User: The target is UDP-4-amino-4,6-dideoxy-N-acetyl-beta-L-altrosamine N-acetyltransferase from Campylobacterales.
Target sequence: MIQLHNFTTLDVSQKELILSWRNHPTVRKWMINDNEISLEEHLHFIDLLGTKTNSCYCLVQNESQYIGVINLTHIHNNSAELGIYANPDMRGVGSVLMTALIDYASTLGISHLVANVFITNVRAQKLYQKFEFTEIRRIESNKKKMMTLERKL
Starting minibinder, the first template: GKDIDPEEVDLASIVAESKRIRRNGEDPRPLIRKLKRLYYRFRKQKLAQSRLVAQNLLYQIVFLLKHYRRLTGKKKKDASKEDAELEAIAASQ

A model of the two together, with the target as the first chain:
């Protein structure tokens, strides 16, 4: 059974858990901002999420286990940018997270998803391709080469 | 028009008011009624931003309902059918 926990509803231990994942080297290296995030910055970010109309973040639970984070950002005209990161202590949860994200996006009426991924992040690229995303452009940001992929739902 | 622009809702002010009401031990029911009207309008709109506003409003409604129970000593089982449904929706995210 998959459950989604919106970041604005999390308790302190859950907030600390997802921060530990976000700061884990294997997760952090794939973020545009790859600096460590302080607890204060993290808590402030979560506090502001409840005031936004264009972004949402969820902790994903499968049965008794927290498996990762999904997010939808830049929500506009039923289009959104997606983000996913897995619990770094687990393997093989990318497809479950992507399925949960697409289902949640559909419940919001989102019909178009965009992903931005580093060209060197082959695993994420393969995951997007598995879920019918197609590359539409390549860009360079902050000396890092990225591709943009999209999918209509 | 008939549809409210989700960007015209000041969620930051709503969150701040909810926190002030709880901190000061104030009666949350006037704000709950306002938020319910907004929630029902937004949840039926098709825009994703409108549905996200509805979700955020729902979380504030539940926050205030819990405050009301603490303030009055009432139990969760004493909730109206409507309030029980709203809490169930919030829990099923």
């Amino acid at each position: 059974m998959i459950q989604l926990h919106n970041f604005t509803t999390l308790d302190v231990s859950q907030k600390e858990l997802i921060l530990s994942w976000r700061n884990h080297p294997t997760v952090r290296k794939w973020m545009i901002n790859d600096n460590e995030i302080s607890l204060e910055e993290h808590l402030h970010f979560i506090d502001l999420l409840g005031t936004k109309t264009n972004s949402c973040y969820c902790l994903v639970q499968n049965e008794s286990q927290y498996i990762g984070v999904i997010n939808l950002t830049h929500i506009h005209n039923n289009s959104a940018e997606l983000g996913i990161y897995a619990n770094p202590d687990m393997r093989g949860v990318g497809s479950v997270l992507m399925t949960a994200l697409i289902d949640y996006a559909s419940t919001l009426g989102i019909s178009h998803l965009v992903a931005n991924v580093f060209i060197t992040n082959v695993r994420a690229q393969k995951l997007y391709q598995k879920f019918e995303f197609t590359e539409i452009r390549r860009i360079e940001s902050n000396k890092k080469k990225m591709m943009t992929l999209e999918r209509k739902l | 028009g008939k549809d409210i622009d989700p960007e015209e809702v000041d969620l930051a002010s709503i969150v701040a008011e909810s926190k002030r009401i709880r901190r000061n031990g104030e009666d949350p029911r006037p704000l709950i009624r306002k938020l319910k009207r907004l929630y029902y309008r937004f949840r039926k709109q098709k825009l994703a931003q409108s549905r996200l506003v509805a979700q955020n409003l729902l979380y504030q409604i539940v926050f205030l309902l819990k405050h009301y129970r603490r303030l009055t000593g009432k139990k969760k089982k004493d909730a109206s059918k409507e309030d029980a449904e709203l809490e169930a929706i919030a829990a099923s995210q």
Every structure here, and every verdict on binding, is computed rather than measured. Would swapping the template for the P6L mutant improve the predicted hit?

Expert: No, it's predicted to be a lateral change, so the template stays. Pro6 sits in the loop before helix 1 and only grazes the target's Thr53. Leu6 has no lasting contact at all. With so little interface at stake, a greasier side chain probably has nothing to act on.

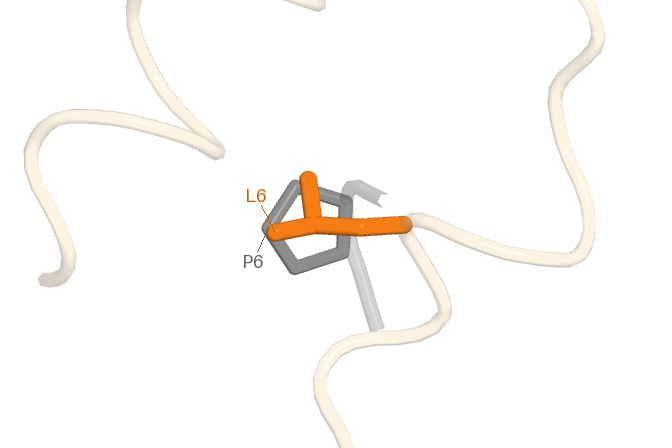
Close-up of P6L, with the old side chain in gray and the new one in orange; no target residue is close enough to be drawn. The close-ups each come from a single predicted structure, whose polar contacts are dashed; a bond that most other predictions lack is treated as absent in the text.

User: Consider E7Y, one residue along in the same loop. Does it raise, lower, or preserve predicted binding?

Expert: It is expected to lower it, and the template is kept. Glu7 makes only slight contact with the target's Thr53. Tyr7 gains a hydrogen bond to the target's His76, and the binder's Gln49 gains one to the backbone of Ile75. On contacts alone the mutant looks richer, so they don't explain the result.

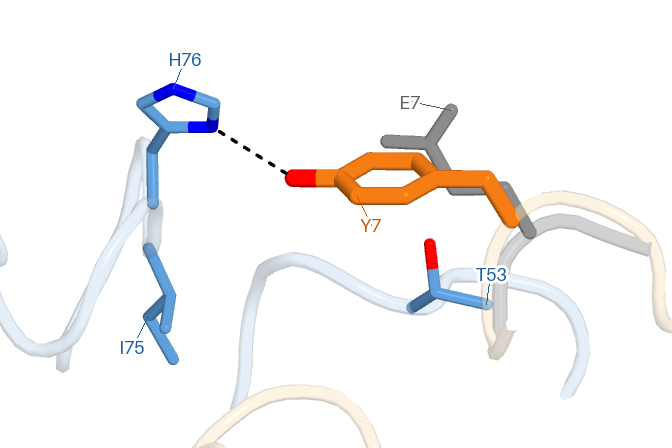
Close-up of E7Y, with the target's Thr53, Ile75 and His76.

User: Is A12D, in helix 1, favourable or unfavourable for binding?

Expert: Unfavourable, by prediction, so Ala12 remains. Ala12 lies against the target's Thr51, and Asp12 still does. The losses are in helix 3: Ala48 no longer touches Leu108, and Arg51 drops its hydrogen bond to the backbone of Thr107. A likely reason is that a negative charge gains no partner here to repay the cost of taking it out of water.

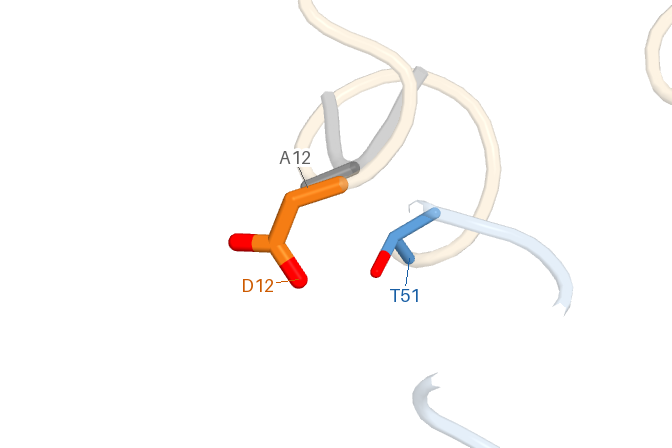
Close-up of A12D, with the target's Thr51.

User: Relative to the template, is the N56Q mutant, changed in helix 3, a tighter or a looser binder?

Expert: Tighter, according to the prediction, and N56Q becomes part of the template. Asn56 packs against the target's Gly50 and hydrogen-bonds to the backbone of Lys52. Gln56 keeps the Gly50 contact but exchanges that bond for one to Thr8. Both side chains end in the same amide, so the extra length of Gln is probably what lets it reach a different partner.

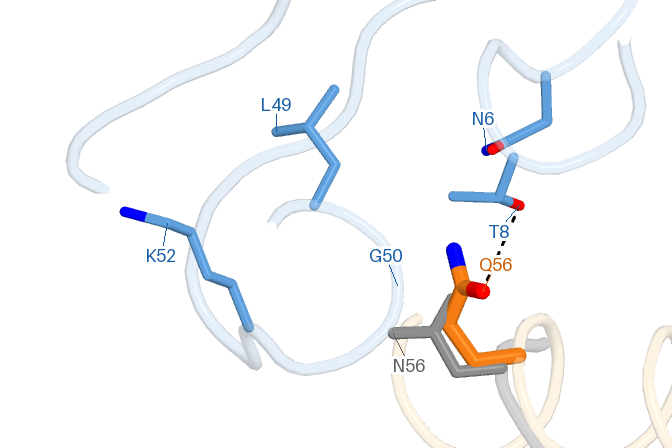
Close-up of N56Q, with the target's Asn6, Thr8, Leu49, Gly50 and Lys52.

User: Does Q56R, at that same position, damage the interface?

Expert: Yes, binding is predicted to suffer badly, and Gln56 stays. Yet Arg56 hydrogen-bonds to the backbone of the target's Leu49, Lys52 and Ser55, still packs on Gly50, and leaves the binder's Gln55 with a new bond to Asn6. Only the Thr8 bond goes. More hydrogen bonds clearly don't guarantee a better prediction; the added positive charge may be the problem, though the contacts don't show it.

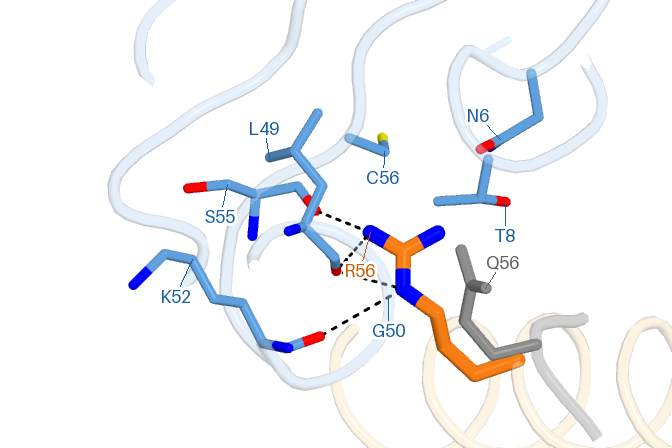
Close-up of Q56R, with the target's Asn6, Thr8, Leu49, Gly50, Lys52, Ser55 and Cys56.

User: Take A12I/R51W, one substitution in helix 1 and one in helix 3. Does this mutant still hold onto the target as well as before?

Expert: No, it is modelled as holding on far less well, and the template is unchanged. Ile12 still packs on the target's Thr51. Arg51 packs on Leu108 and hydrogen-bonds to the backbone of Thr107; Trp51 touches both residues but cannot replace the charged side chain's bond. Ala48 also loses Leu108, while Gln49 gains a bond to Thr53. The two substitutions came together, so the blame can't be divided.

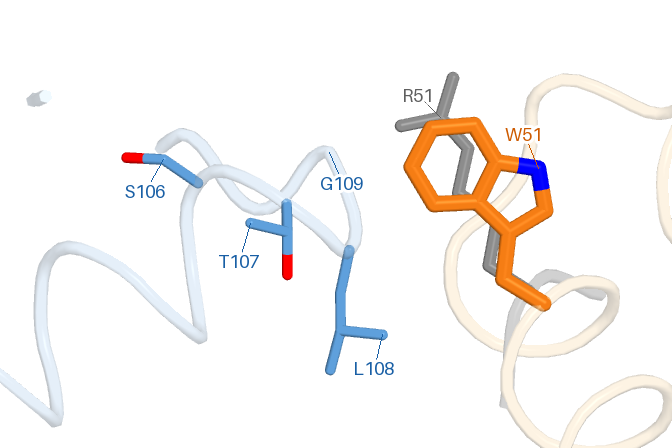
Close-up of R51W, with the target's Ser106, Thr107, Leu108 and Gly109.

User: Would swapping the template for the Q49E mutant, in helix 3, improve the predicted hit?

Expert: No, the prediction is a lateral change, and Gln49 stays. Gln49 packs on the target's Ile75 and His76. Glu49 keeps Ile75 but leaves His76, and neighbouring Ala48 loses Ile110. Glu is nearly the same size as Gln, which may be why the new charge costs so little.

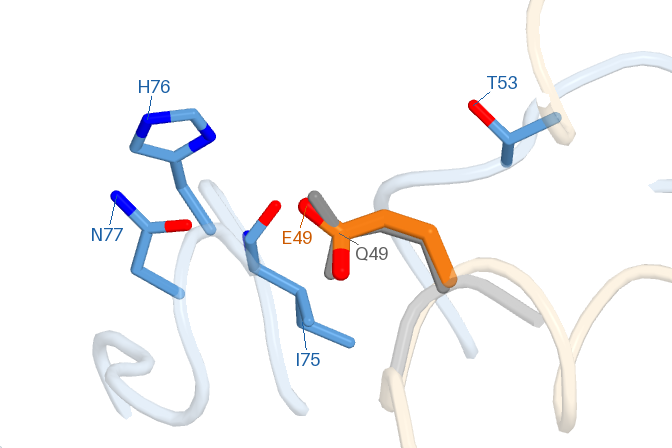
Close-up of Q49E, with the target's Thr53, Ile75, His76 and Asn77.

User: Consider Y59K, further along helix 3. Does it raise, lower, or preserve predicted binding?

Expert: It is predicted to lower it sharply, so Tyr59 is retained. Tyr59 lays its ring against the target's Asn6 and Thr9. Lys59 leaves both and turns to Thr8, bonding to its side chain and backbone, while Gln56 loses its own bond to Thr8. Gln49 gains bonds to Thr53. The new polar contacts apparently don't make up for the missing aromatic surface.

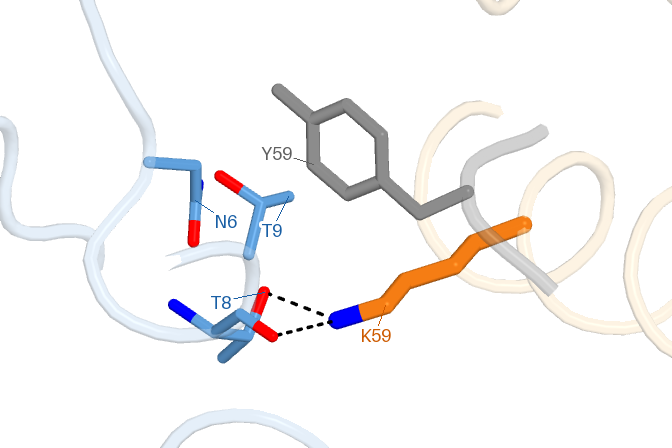
Close-up of Y59K, with the target's Asn6, Thr8 and Thr9.

User: Is L52F, in the middle of helix 3, favourable or unfavourable?

Expert: Favourable, by prediction, and Phe52 joins Gln56 in the template. Leu52 packs on the target's Thr53, Asn54, Ser55 and Cys56. Phe52 keeps all four and adds Ile75, as a larger ring plausibly would. Elsewhere, Glu7 gains a bond to His76, but Arg51 loses its bond to Thr107 and Gln56 loses both Thr8 and Gly50. The gain is therefore predicted despite real losses nearby.

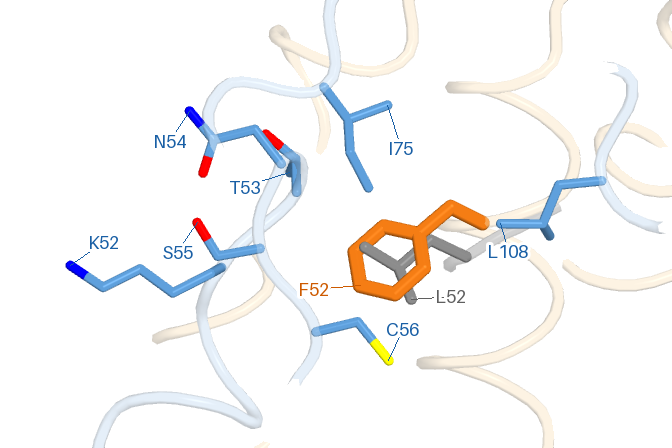
Close-up of L52F, with the target's Lys52, Thr53, Asn54, Ser55, Cys56, Ile75 and Leu108.

User: Relative to that template, is the F52V/Y59F mutant a tighter or a looser binder?

Expert: Tighter, the prediction says, and both substitutions carry forward, beside Gln56. Val52 makes a smaller contact, on the target's Thr53, Cys56 and Leu108. Phe59 packs on Asn6 and Thr9 just as Tyr59 did; Tyr's hydroxyl had no hydrogen bond to the target to lose. Arg51 regains its bond to the Thr107 backbone and Gln56 its place on Gly50, while Glu7 loses His76. Which substitution helps can't be told from this pair.

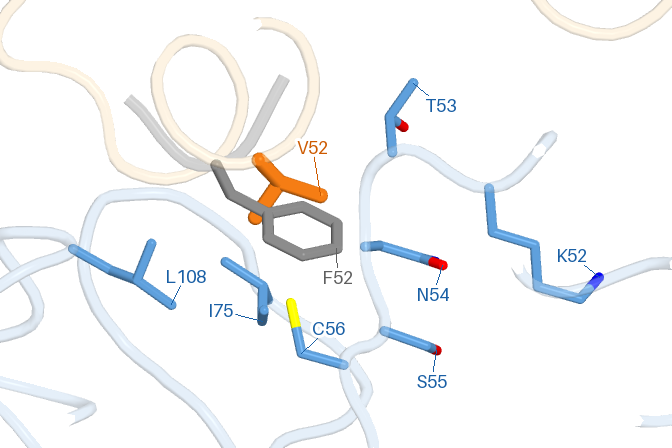
Close-up of F52V, with the target's Lys52, Thr53, Asn54, Ser55, Cys56, Ile75 and Leu108.

User: Does K19F, in helix 1, damage the interface?

Expert: No, binding is predicted to hold level, and Lys19 stays. Lys19 forms a salt bridge with the target's Asp47, and Phe19 finds no lasting contact to replace it. The bridge seems to contribute little, perhaps because water already satisfies both charges.

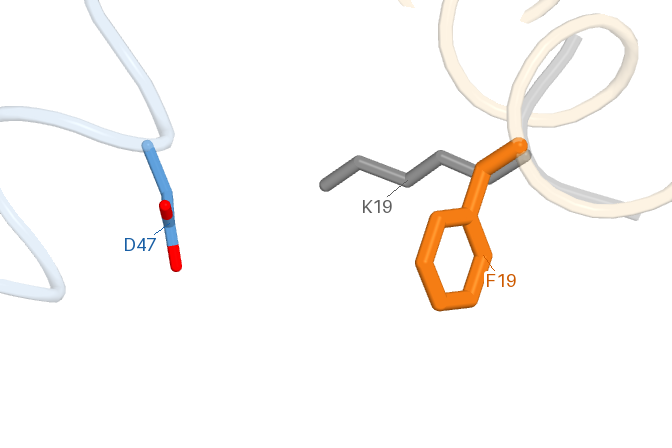
Close-up of K19F, with the target's Asp47.

User: Does the S92L mutant, changed in helix 4 near the end of the chain, still hold onto the target as well as before?

Expert: Yes, just as well by prediction, and the template is unchanged. Ser92 only brushes the target's Leu4, and Leu92 does no more than that. A larger greasy side chain that gains no contact has little to offer.

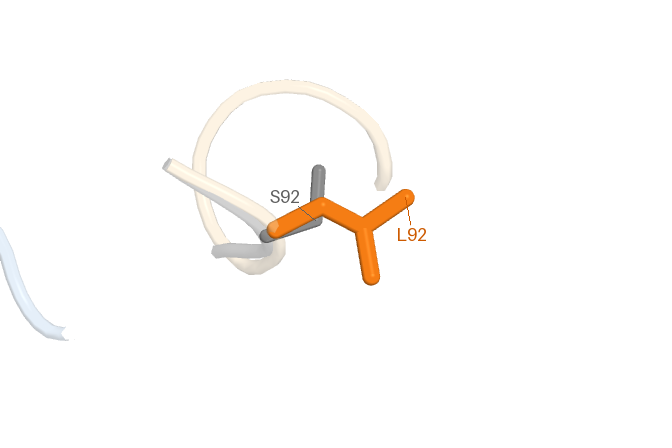
Close-up of S92L; no target residue is close enough to be drawn.

User: Would swapping the template for the L47G mutant, in the loop just before helix 3, improve the predicted hit?

Expert: No, another lateral change is predicted, and Leu47 stays. Leu47 lightly touches the target's Asn77 and Asn78; Gly47 lightly touches Asn78 and Leu108. Ala48 gains Ile110 while Gln49 loses His76. The side chain was doing little, so removing it costs little.

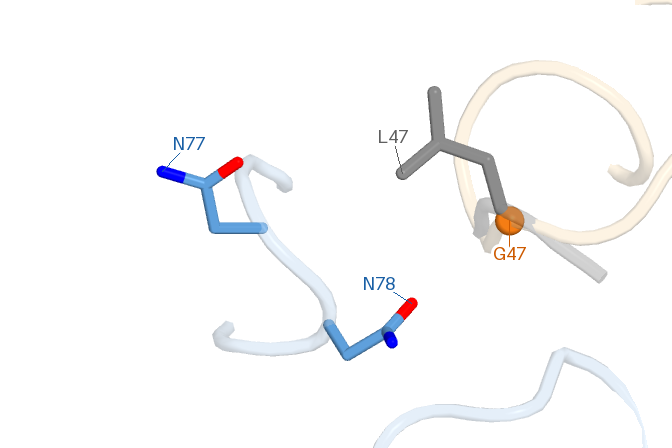
Close-up of L47G, with the target's Asn77 and Asn78.

User: Consider V52L, which restores the starting residue at position 52 alone. Does it raise, lower, or preserve predicted binding?

Expert: It is predicted to lower it, so Val52 stays. Leu52 spreads over the target's Thr53, Asn54, Ser55 and Cys56 but gives up Leu108. Gln56 loses its hydrogen bonds to the backbone of Leu49 and Lys52, and Gln49 leaves His76. The bulkier side chain may disturb its neighbours. This isolates Val over Leu here, with Phe at 59.

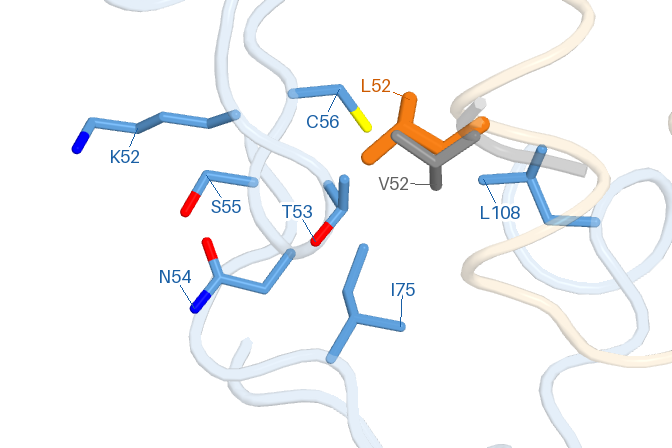
Close-up of V52L, with the target's Lys52, Thr53, Asn54, Ser55, Cys56, Ile75 and Leu108.

User: Is E7Y/Q56L, one substitution in the early loop and one in helix 3, favourable or unfavourable?

Expert: Unfavourable, by prediction, and neither is kept. Glu7 now hydrogen-bonds to the target's Thr53, whereas Tyr7 only skims Thr53 and His76. Leu56 still packs on Gly50 but, having no polar group, cannot make Gln56's bonds to the backbone of Leu49 and Lys52. Ala12 also loses Thr51. The pair doesn't separate the two effects, though E7Y alone was also predicted worse in an earlier template.

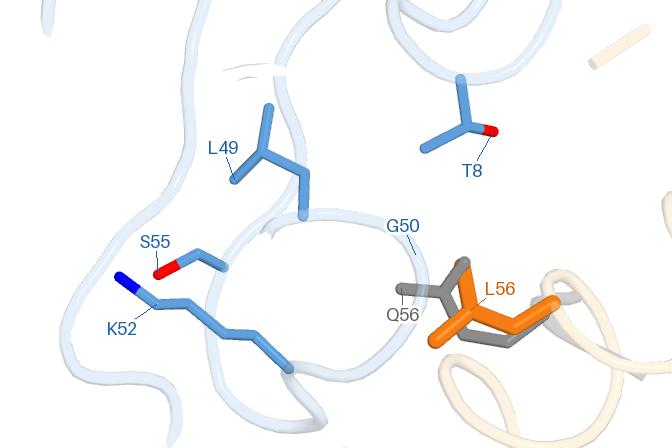
Close-up of Q56L, with the target's Thr8, Leu49, Gly50, Lys52 and Ser55.

User: Relative to the template, is the L11A mutant, trimmed in helix 1, a tighter or a looser binder?

Expert: Looser, by prediction, so Leu11 stays. Ala11 still touches the target's Thr51, but Ala12 and Val15 both come away from it, and Lys19 loses its salt bridge with Asp47. Since K19F gave up that bridge without a predicted penalty, the lost greasy packing is the likelier cause.

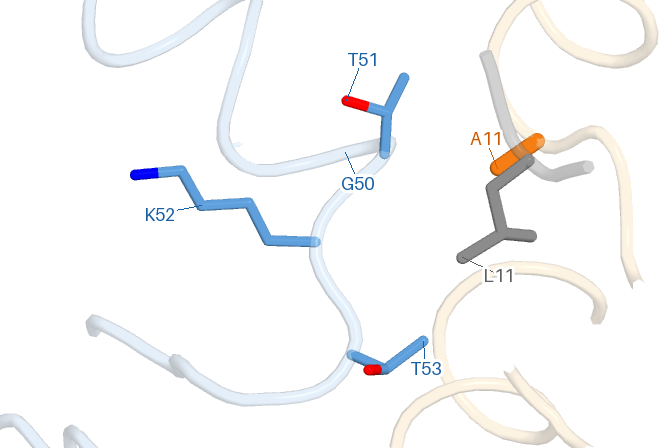
Close-up of L11A, with the target's Gly50, Thr51, Lys52 and Thr53.

User: Does A12H, next door in helix 1, damage the interface?

Expert: No, binding is predicted to stay level, and Ala12 is kept. Ala12 packs on the target's Thr51; His12 does too, and adds a hydrogen bond to it. That extra bond brings no predicted gain, perhaps because it merely replaces one with water.

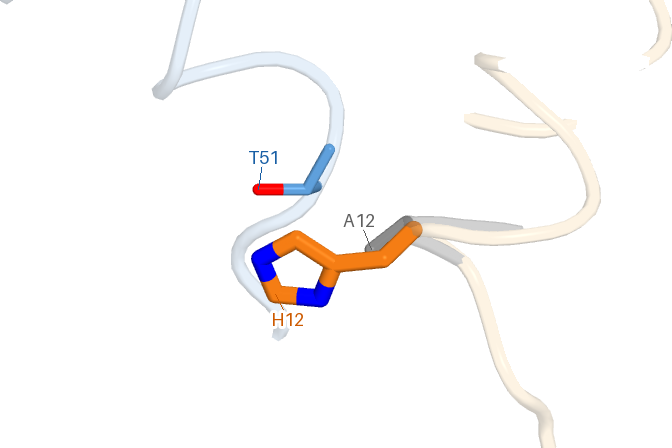
Close-up of A12H, with the target's Thr51.

User: Does the L11F/Q49F mutant, with a ring added in helix 1 and another in helix 3, still hold onto the target as well as before?

Expert: No, it is predicted to hold on far less well, and the template stands. Phe11 packs on the target's Thr51 and reaches Thr53. Phe49 also moves onto Thr53, abandoning Ile75 and His76, and Gln56 loses its contacts with Leu49, Gly50 and Lys52. Two bulky rings may crowd this area, but the pair can't show which does the harm.

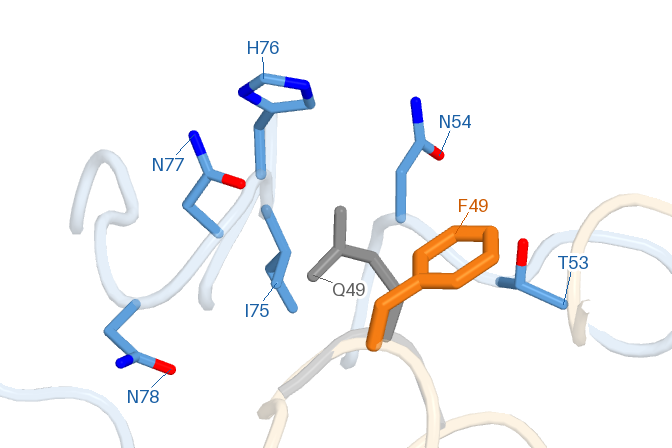
Close-up of Q49F, with the target's Thr53, Asn54, Ile75, His76, Asn77 and Asn78.

User: Which design comes out best overall, then?

Expert: The F52V/Y59F mutant, which also carries N56Q. Against the starting design it has L52V, N56Q and Y59F, and it is predicted to bind far better.
Best design: GKDIDPEEVDLASIVAESKRIRRNGEDPRPLIRKLKRLYYRFRKQKLAQSRVVAQQLLFQIVFLLKHYRRLTGKKKKDASKEDAELEAIAASQ

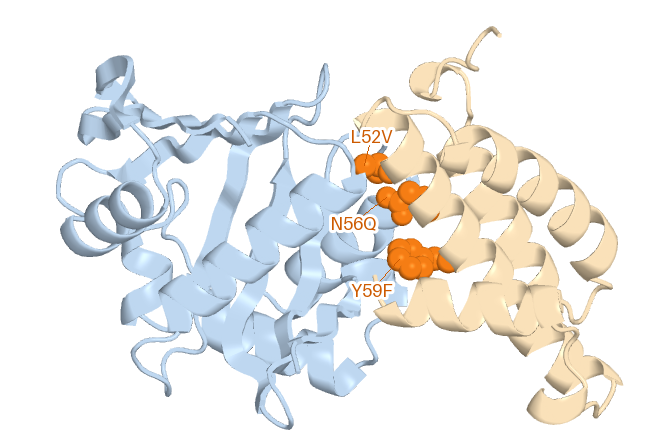
The whole final complex, target in pale blue and binder in pale orange, with the side chains that differ from the start as orange spheres.

User: What does this target want from a binder?

Expert: The predictions favor helix 3 as the main contact surface, with helix 1 in support. Position 52 wants a greasy side chain that fits: Val is favored over Leu, while Val against Phe was never tested alone. Position 56 wants Gln, neutral and polar, over Asn or Arg; Leu fell short only alongside E7Y. Position 59 wants an aromatic ring on Asn6 and Thr9, not Lys; Phe serves, though its own benefit over Tyr is unproven.

In helix 1, keep Leu11 against Thr51, and a small or neutral residue at 12, where Ala and His do equally well and Asp does not. Keep Glu7 rather than Tyr. Arg51, which bonds to the Thr107 backbone, is best left alone, although its replacement was tested only with A12I. Gln49 tolerates Glu, but Phe there failed alongside L11F. Positions 6, 19, 47 and 92 look forgiving. Above all, avoid counting hydrogen bonds as proof: Q56R and Y59K both gained some and were still predicted far worse.